Fitting a nanobody to an acidic face of dynein light chain

This site on dynein light chain posed a mixed chemical problem. Its helices displayed many glutamates, which are costly to strip of water, interspersed with hydrophobic side chains and flanked by lysines and an N-terminal strand. All structures and binding effects described here were predicted by computation, not measured.

The target sequence was: MSQVPIVKAFDMPEELKEEVFTVSLEAMENSMLEREIAATIKKELDKKCGKTWHVIVGKNFGSYVTHEKGCFIYYYIGSYAFLVFKSA

The starting nanobody was: QVQLQESGGGLVQPGGSLRLSCAASGDVSSISIAGWYRQSPGKQRELVATITRRGLTLHVYSVKGRFTISRENAKNAWYLQMNSLKPEDTGVYYCHARLRSGQYSWGQGTQVTVSS

Structure prediction before any mutation:
Amino acid sequence: MSQVPIVKAFDMPEELKEEVFTVSLEAMENSMLEREIAATIKKELDKKCGKTWHVIVGKNFGSYVTHEKGCFIYYYIGSYAFLVFKSA
Amino acid sequence: QVQLQESGGGLVQPGGSLRLSCAASGDVSSISIAGWYRQSPGKQRELVATITRRGLTLHVYSVKGRFTISRENAKNAWYLQMNSLKPEDTGVYYCHARLRSGQYSWGQGTQVTVSS
């Protein structure tokens, strides 16, 4: 199944966005469960980019968060919405 | 260690097609995500498409419907079929692999030029 990420909002360098998309795709390959997808993305970003990342995966949710500069993205891949941000 | 080698680049007219190939050697079992990046003149290298071991694919919006990534695990190779090429697709195309360790491996790049 071919997917195209649709970015709704971001404060994130292009290189990091690309890493987030790649990790998201890997997580989706290994699970259809939103919580497991979120956990995989969070763990990979903490490992590669430093702590502390927060990830929400779902289909219909509102959000309002405080995030570190350059460490926020809200996007869709397929029917899933992803909220990914870093906060101390 | 994983080594990557691109092929298939060249000069093509707008509307034309090219197929890029990436051959992997070395510790190929460590590759979790395979893909293609490109670097257009005067711009930073950007993601084009990625593919997982099981064939789940992601393409960036600018190539949606025109480019297709595919992967042959038995040959340790992946491909980028590029159709309906436009001058803005001109650039150096790099295959890349994300390893299980979280590290990346990169090819040397192959030039794609779309010009009339």

Numbering runs sequentially along each chain, without an antibody scheme. Initially, the binder's CDR2 paired with the target's strand at M1 and Q3 and lay across its L25 and E29, while CDR3 faced the charged residues. Each variant was made from the best design so far, called the reference.

The first variant combined R53->W, R54->Y and H59->F in CDR2. R53 had grazed the target's E29, R54 had rested against it with a backbone hydrogen bond, and H59 had hydrogen-bonded to the target's S2 and Q3. It scored below the reference. Backbone bonds survived, but F59 could not hydrogen-bond to S2, and the binder's L56 lost the target's M28. Removing two positive charges near a glutamate may also have mattered.

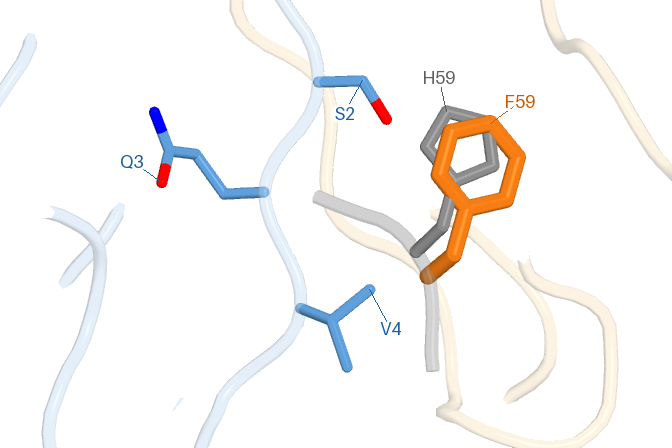
H59->F beside the target's S2, Q3 and V4, with the old side chain gray, the new one orange and target residues blue. These views use one predicted model apiece and draw its polar contacts as dashes; only those that persist from model to model count as bonds in the text.

Next came R54->K, L56->Y and L58->W. Besides R54 at the target's E29, these replaced L56, which covered its M1, L25, M28 and E29, and L58, which touched its P5 and L25. Predicted binding was far weaker, and no reliable complex emerged. The aromatic rings may have been too bulky for the leucines' places.

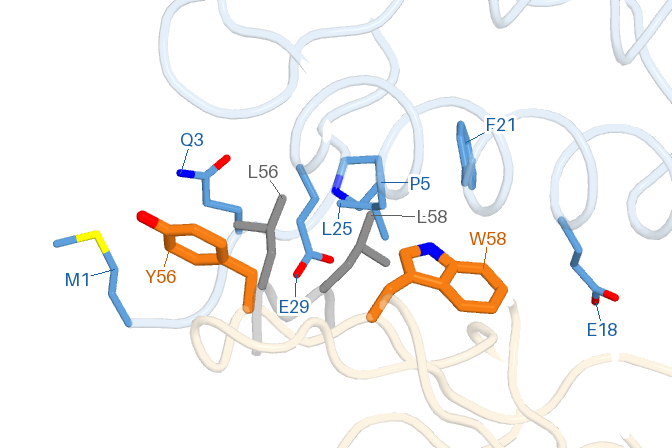
L58->W and L56->Y near the target's P5, F21 and L25.

T52->R, L56->R and T57->V also altered CDR2. T52 had touched the target's L25 and hydrogen-bonded to its E29, L56 had covered the hydrophobic patch, and T57 had paired with the strand. The variant scored far below the reference and had no dependable placement. Although arginine complements an acidic surface, it may not have fitted the threonine's small space.

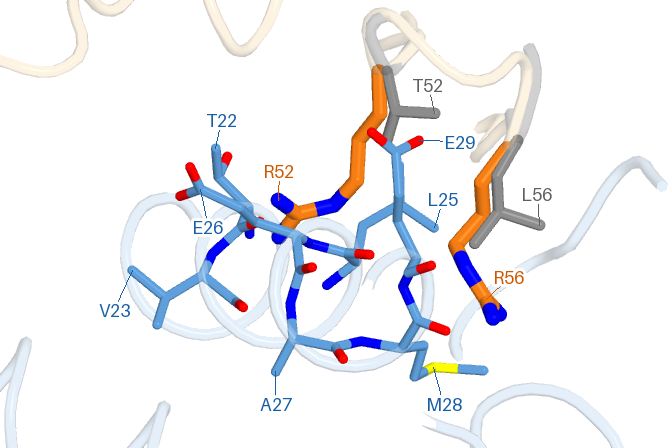
L56->R and T52->R, laid onto the earlier design's pose, near the target's L25, E26 and E29.

T57->A was then tested alone. The threonine had made backbone bonds to the target's M1 and Q3 and a side-chain bond to the backbone of M1. This variant was predicted to bind more tightly and became the reference. A57 kept the strand pairing and nestled against the target's S2. The hydroxyl was evidently dispensable, and a smaller residue may have let the strands settle together.

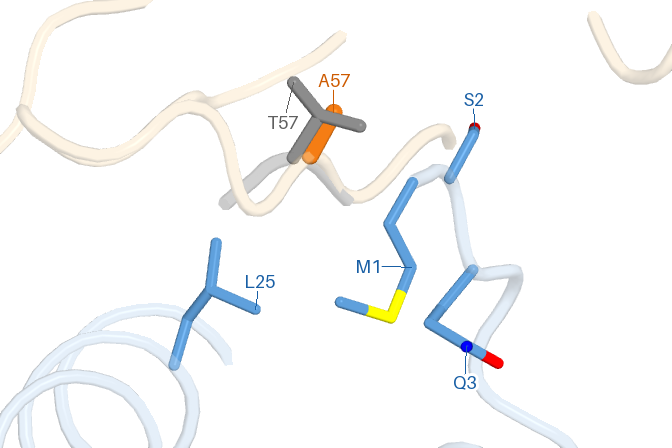
T57->A beside the target's M1, S2 and Q3.

I51->T, T52->Y and L56->N changed three CDR2 neighbors of the target's L25, of which I51 had only brushed it and T52 had also bonded to E29. The result fell far below the reference, with no credible binding mode. Crowding at position 52 and lost hydrophobic cover at 56 were both plausible causes.

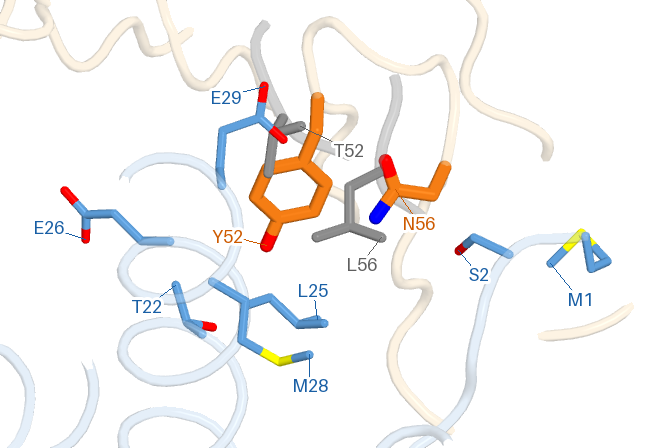
L56->N and T52->Y near the target's L25, M28 and E29.

The single edit R53->Y replaced an arginine that only skimmed the target's E29. It scored level with the reference and was not kept. Y53 made a backbone hydrogen bond to E29, but the side chain and its charge seemed to matter little.

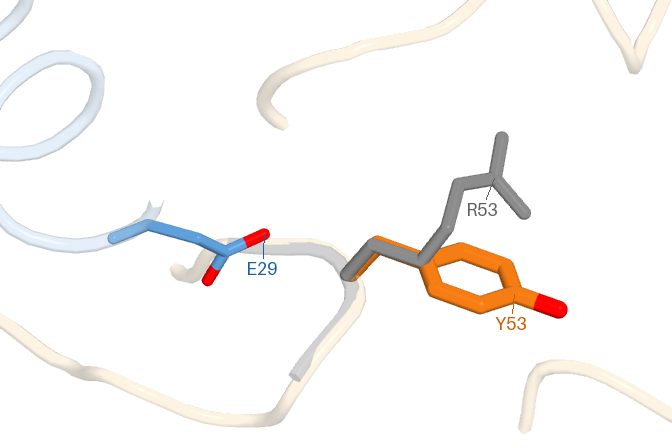
R53->Y near the target's E29.

Another variant joined R54->E with R98->Q and G102->D in CDR3. R54 had bonded to the target's E29, R98 had formed salt bridges with its E19, E26 and E44, and G102 had lain lightly against its K48. The variant was predicted to bind far more weakly, and its position became uncertain. Removing two positive charges and adding two negative ones probably worked against the glutamate cluster.

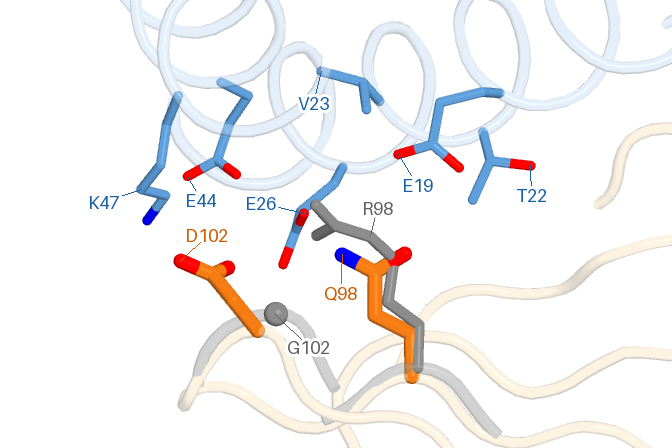
R98->Q and G102->D, laid onto the earlier design's pose, near the target's E19, E26 and E44.

R54->L, L56->I and Y104->D replaced the arginine at the target's E29, the leucine on its hydrophobic patch and a CDR3 tyrosine hydrogen-bonded to its E19. This combination scored below the reference. D104 gained a salt bridge to the target's K48, but I56 made only glancing contacts, and the binder's R98 lost the target's E26 and E44. Those losses apparently outweighed the gain.

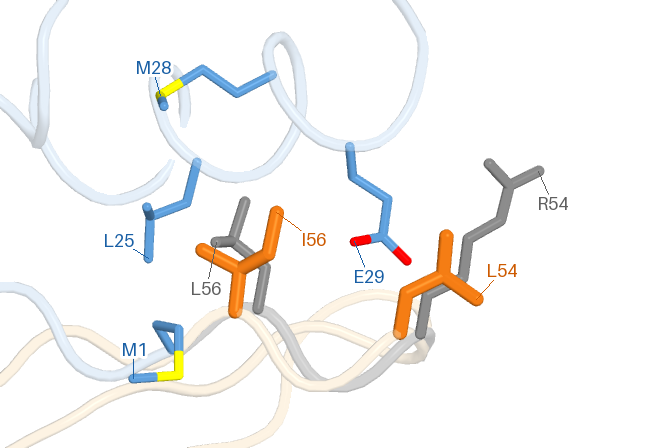
L56->I and R54->L near the target's M1, L25, M28 and E29.

G55->L, L56->F and L58->P altered a CDR2 glycine that brushed the target's M1 and E29, and both leucines over its L25. Predicted binding weakened greatly, leaving no trustworthy arrangement. Glycine permits turns that other residues resist, and proline disrupts strands, so the loop may have lost its shape.

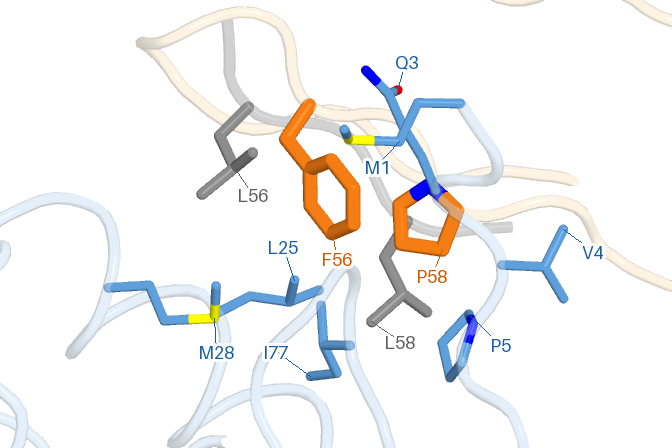
L58->P and L56->F near the target's P5, L25 and M28.

In CDR1, S32->A replaced a serine hydrogen-bonded to the target's E26. Predicted binding was essentially unchanged, and the reference stayed. A32 hardly reached E26, suggesting that the bond had been worth little more than the bonds to water it displaced.

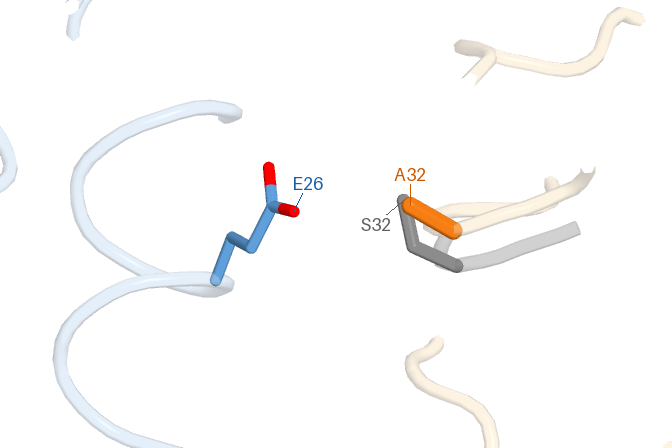
S32->A beside the target's E26.

G55->D, L58->S and R98->L changed the loop glycine, the leucine against the target's P5 and L25, and the arginine among its glutamates. The variant scored far below the reference and could not be placed reliably. Loop strain, lost hydrophobic contact and lost salt bridges could each have contributed.

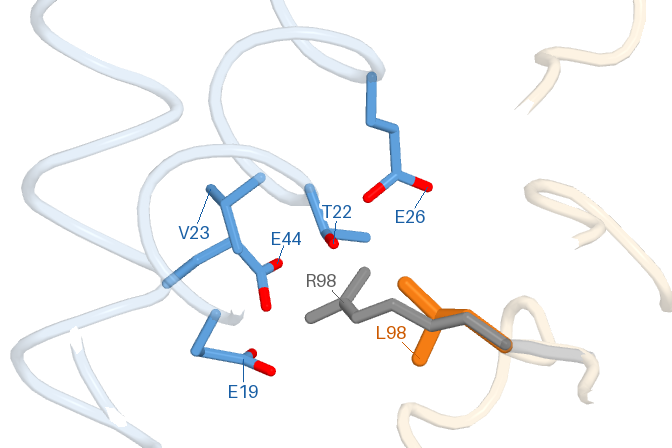
R98->L, laid onto the earlier design's pose, near the target's E19, E26 and E44.

I33->Y, T52->I and G55->E followed. I33 in CDR1 had leaned on the target's T22 and E26, while T52 had bonded to its E29 and G55 had grazed it. Binding was predicted to be far weaker, with no convincing complex. Isoleucine could not supply the threonine's hydrogen bond, and added bulk or charge may have compounded the loss.

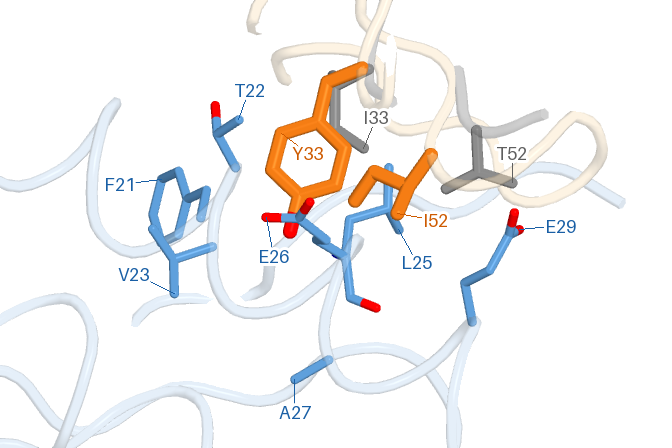
I33->Y and T52->I, laid onto the earlier design's pose, near the target's T22, L25, E26 and E29.

I33->T, R53->L and L56->R replaced the isoleucine at the target's T22 and E26, the peripheral arginine, and the leucine over its M1, L25 and M28. The variant scored below the reference. T33 gained a hydrogen bond to the target's E26, and R56 bonded to its Q3 while keeping L25 and M28 but losing M1. The new bonds perhaps did not repay the loss of hydrophobic character. Because this complex held together, L56->R alone probably did not explain the third variant.

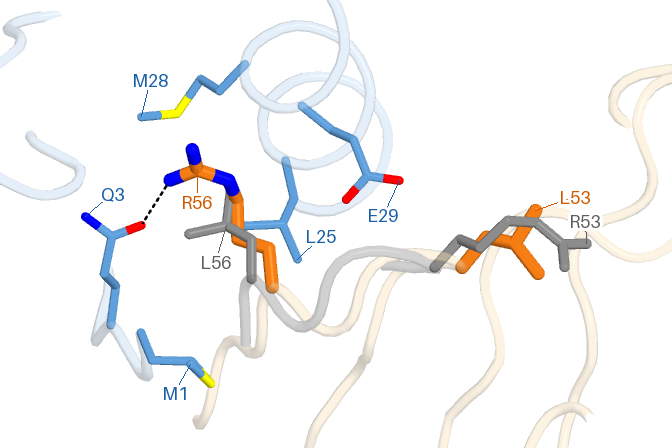
L56->R and R53->L near the target's Q3, L25, M28 and E29.

H59->N replaced the histidine bonded to the target's S2 and, through its backbone, Q3. It scored about the same as the reference and was set aside. Asparagine preserved these bonds, suggesting that another polar group could serve equally well.

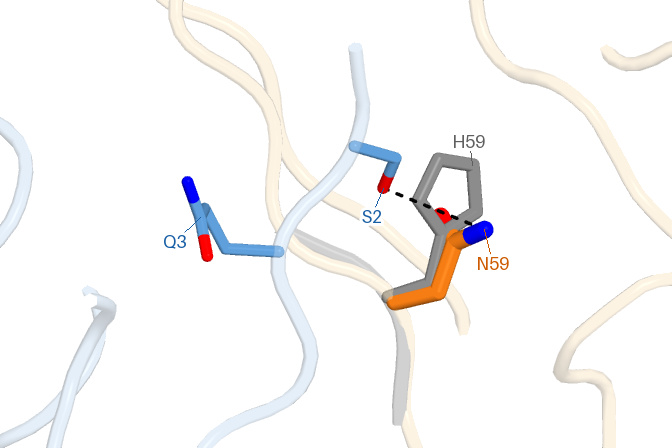
H59->N beside the target's S2 and Q3.

T50->S, R53->Y and R54->S came together in CDR2. T50 had lightly touched the target's T22 and L25, R53 had skimmed its E29, and R54 had bonded to that glutamate. The variant scored above the reference and replaced it. S54 hydrogen-bonded to E29 through both backbone and side chain, and the binder's I33 gained the target's L25. Since R53->Y alone had been neutral, the serines may have allowed a closer fit, though neither was tested separately.

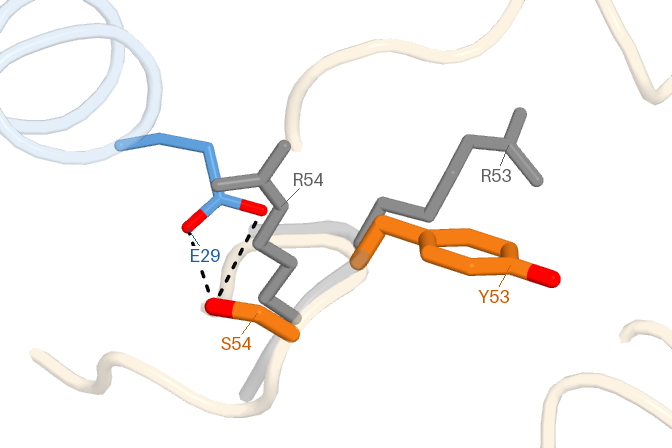
R54->S and R53->Y near the target's E29.

S50->E, R98->K and Y104->D were then combined. S50 had made slight contact with the target's T22 and L25, R98 had bridged its E19, E26 and E44 while lying near the like charge of K48, and Y104 had bonded to its E19. Predicted binding tightened, and this became the reference. E50 reached the target's L25 and hydrogen-bonded to the side chain and backbone of T22. K98 kept the bridges to E19 and E26 without crowding K48, which paired with D104. The binder's L58 also gained the target's Q3, F21 and I77. Better filling and charge pairing probably both helped, but no edit could be credited alone.

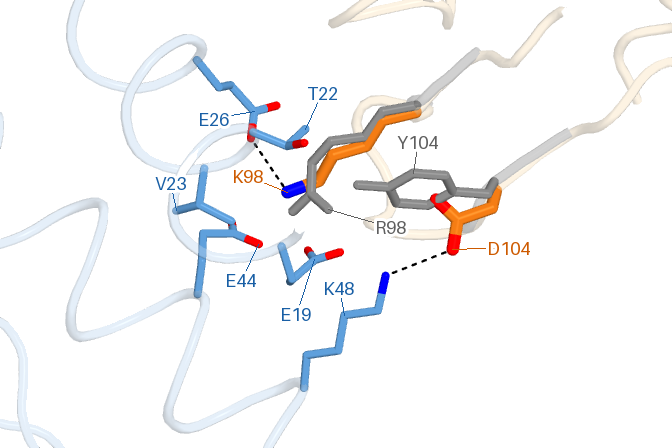
R98->K and Y104->D near the target's E19, E26, E44 and K48.

E50->T, A57->T and K98->R restored three starting residues, replacing the glutamate at the target's T22, the alanine at its strand and the lysine between its E19 and E26. This variant was predicted to bind more weakly. T57 bonded to the target's S2, but T50 lost the bonds to T22, and R98 bridged only E19 and lay close to K48. The binder's I33 and L58 also lost contacts, consistent with a looser fit.

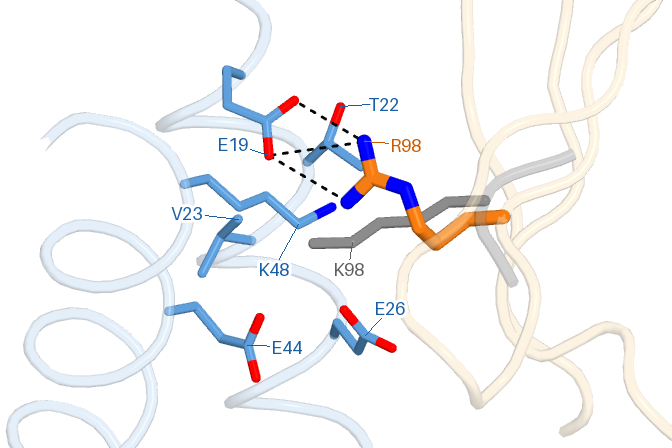
K98->R near the target's E19, E26 and K48.

Y53->R, G55->L and K98->N replaced the tyrosine at the edge of the target's E29, the glycine now backbone-bonded to its M1, and the lysine bridging its E19 and E26. The variant scored far below the reference, without a reliable placement. As arginine had been tolerated at position 53, losing the glycine or the lysine's charge was the likelier cause.

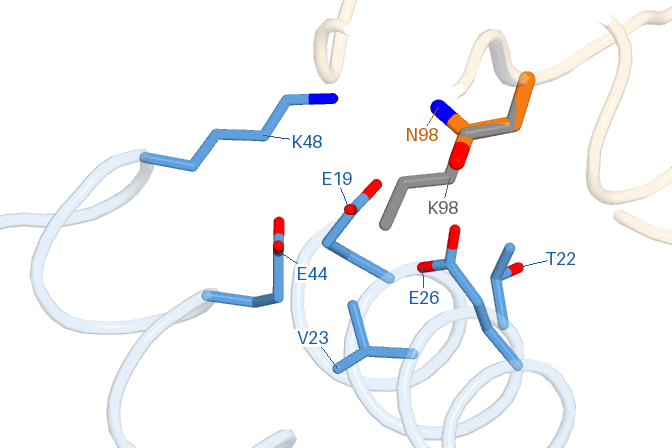
K98->N, laid onto the earlier design's pose, near the target's E19 and E26.

The best design was therefore the one produced by S50->E, R98->K and Y104->D, which also carried R53->Y, R54->S and T57->A. It was predicted to bind far more tightly than the start, with a confidently modelled interface.

Its sequence was: QVQLQESGGGLVQPGGSLRLSCAASGDVSSISIAGWYRQSPGKQRELVAEITYSGLALHVYSVKGRFTISRENAKNAWYLQMNSLKPEDTGVYYCHAKLRSGQDSWGQGTQVTVSS

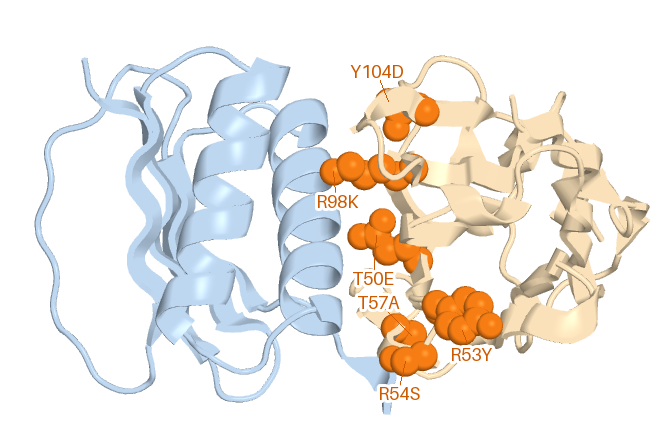
The final complex, with the target pale blue, the binder pale orange and side chains that differ from the start as orange spheres.

Overall, the predictions favored a CDR2 paired with the target's N-terminal strand, with alanine at binder position 57, a polar residue at 59, and leucines at 56 and 58 over the target's L25. They favored small hydroxyl residues at binder positions 52 and 54 for the target's E29, and glutamate at 50 for its T22. In CDR3, the preferred combination was lysine at 98 for the target's E19 and E26, with aspartate at 104 for its K48. Binder positions 32 and 53 tolerated the single edits tried. The changes to avoid were replacing the binder's T52, G55 or L58, or removing the positive charge at 98: every such variant scored far below its reference, although each also carried other edits.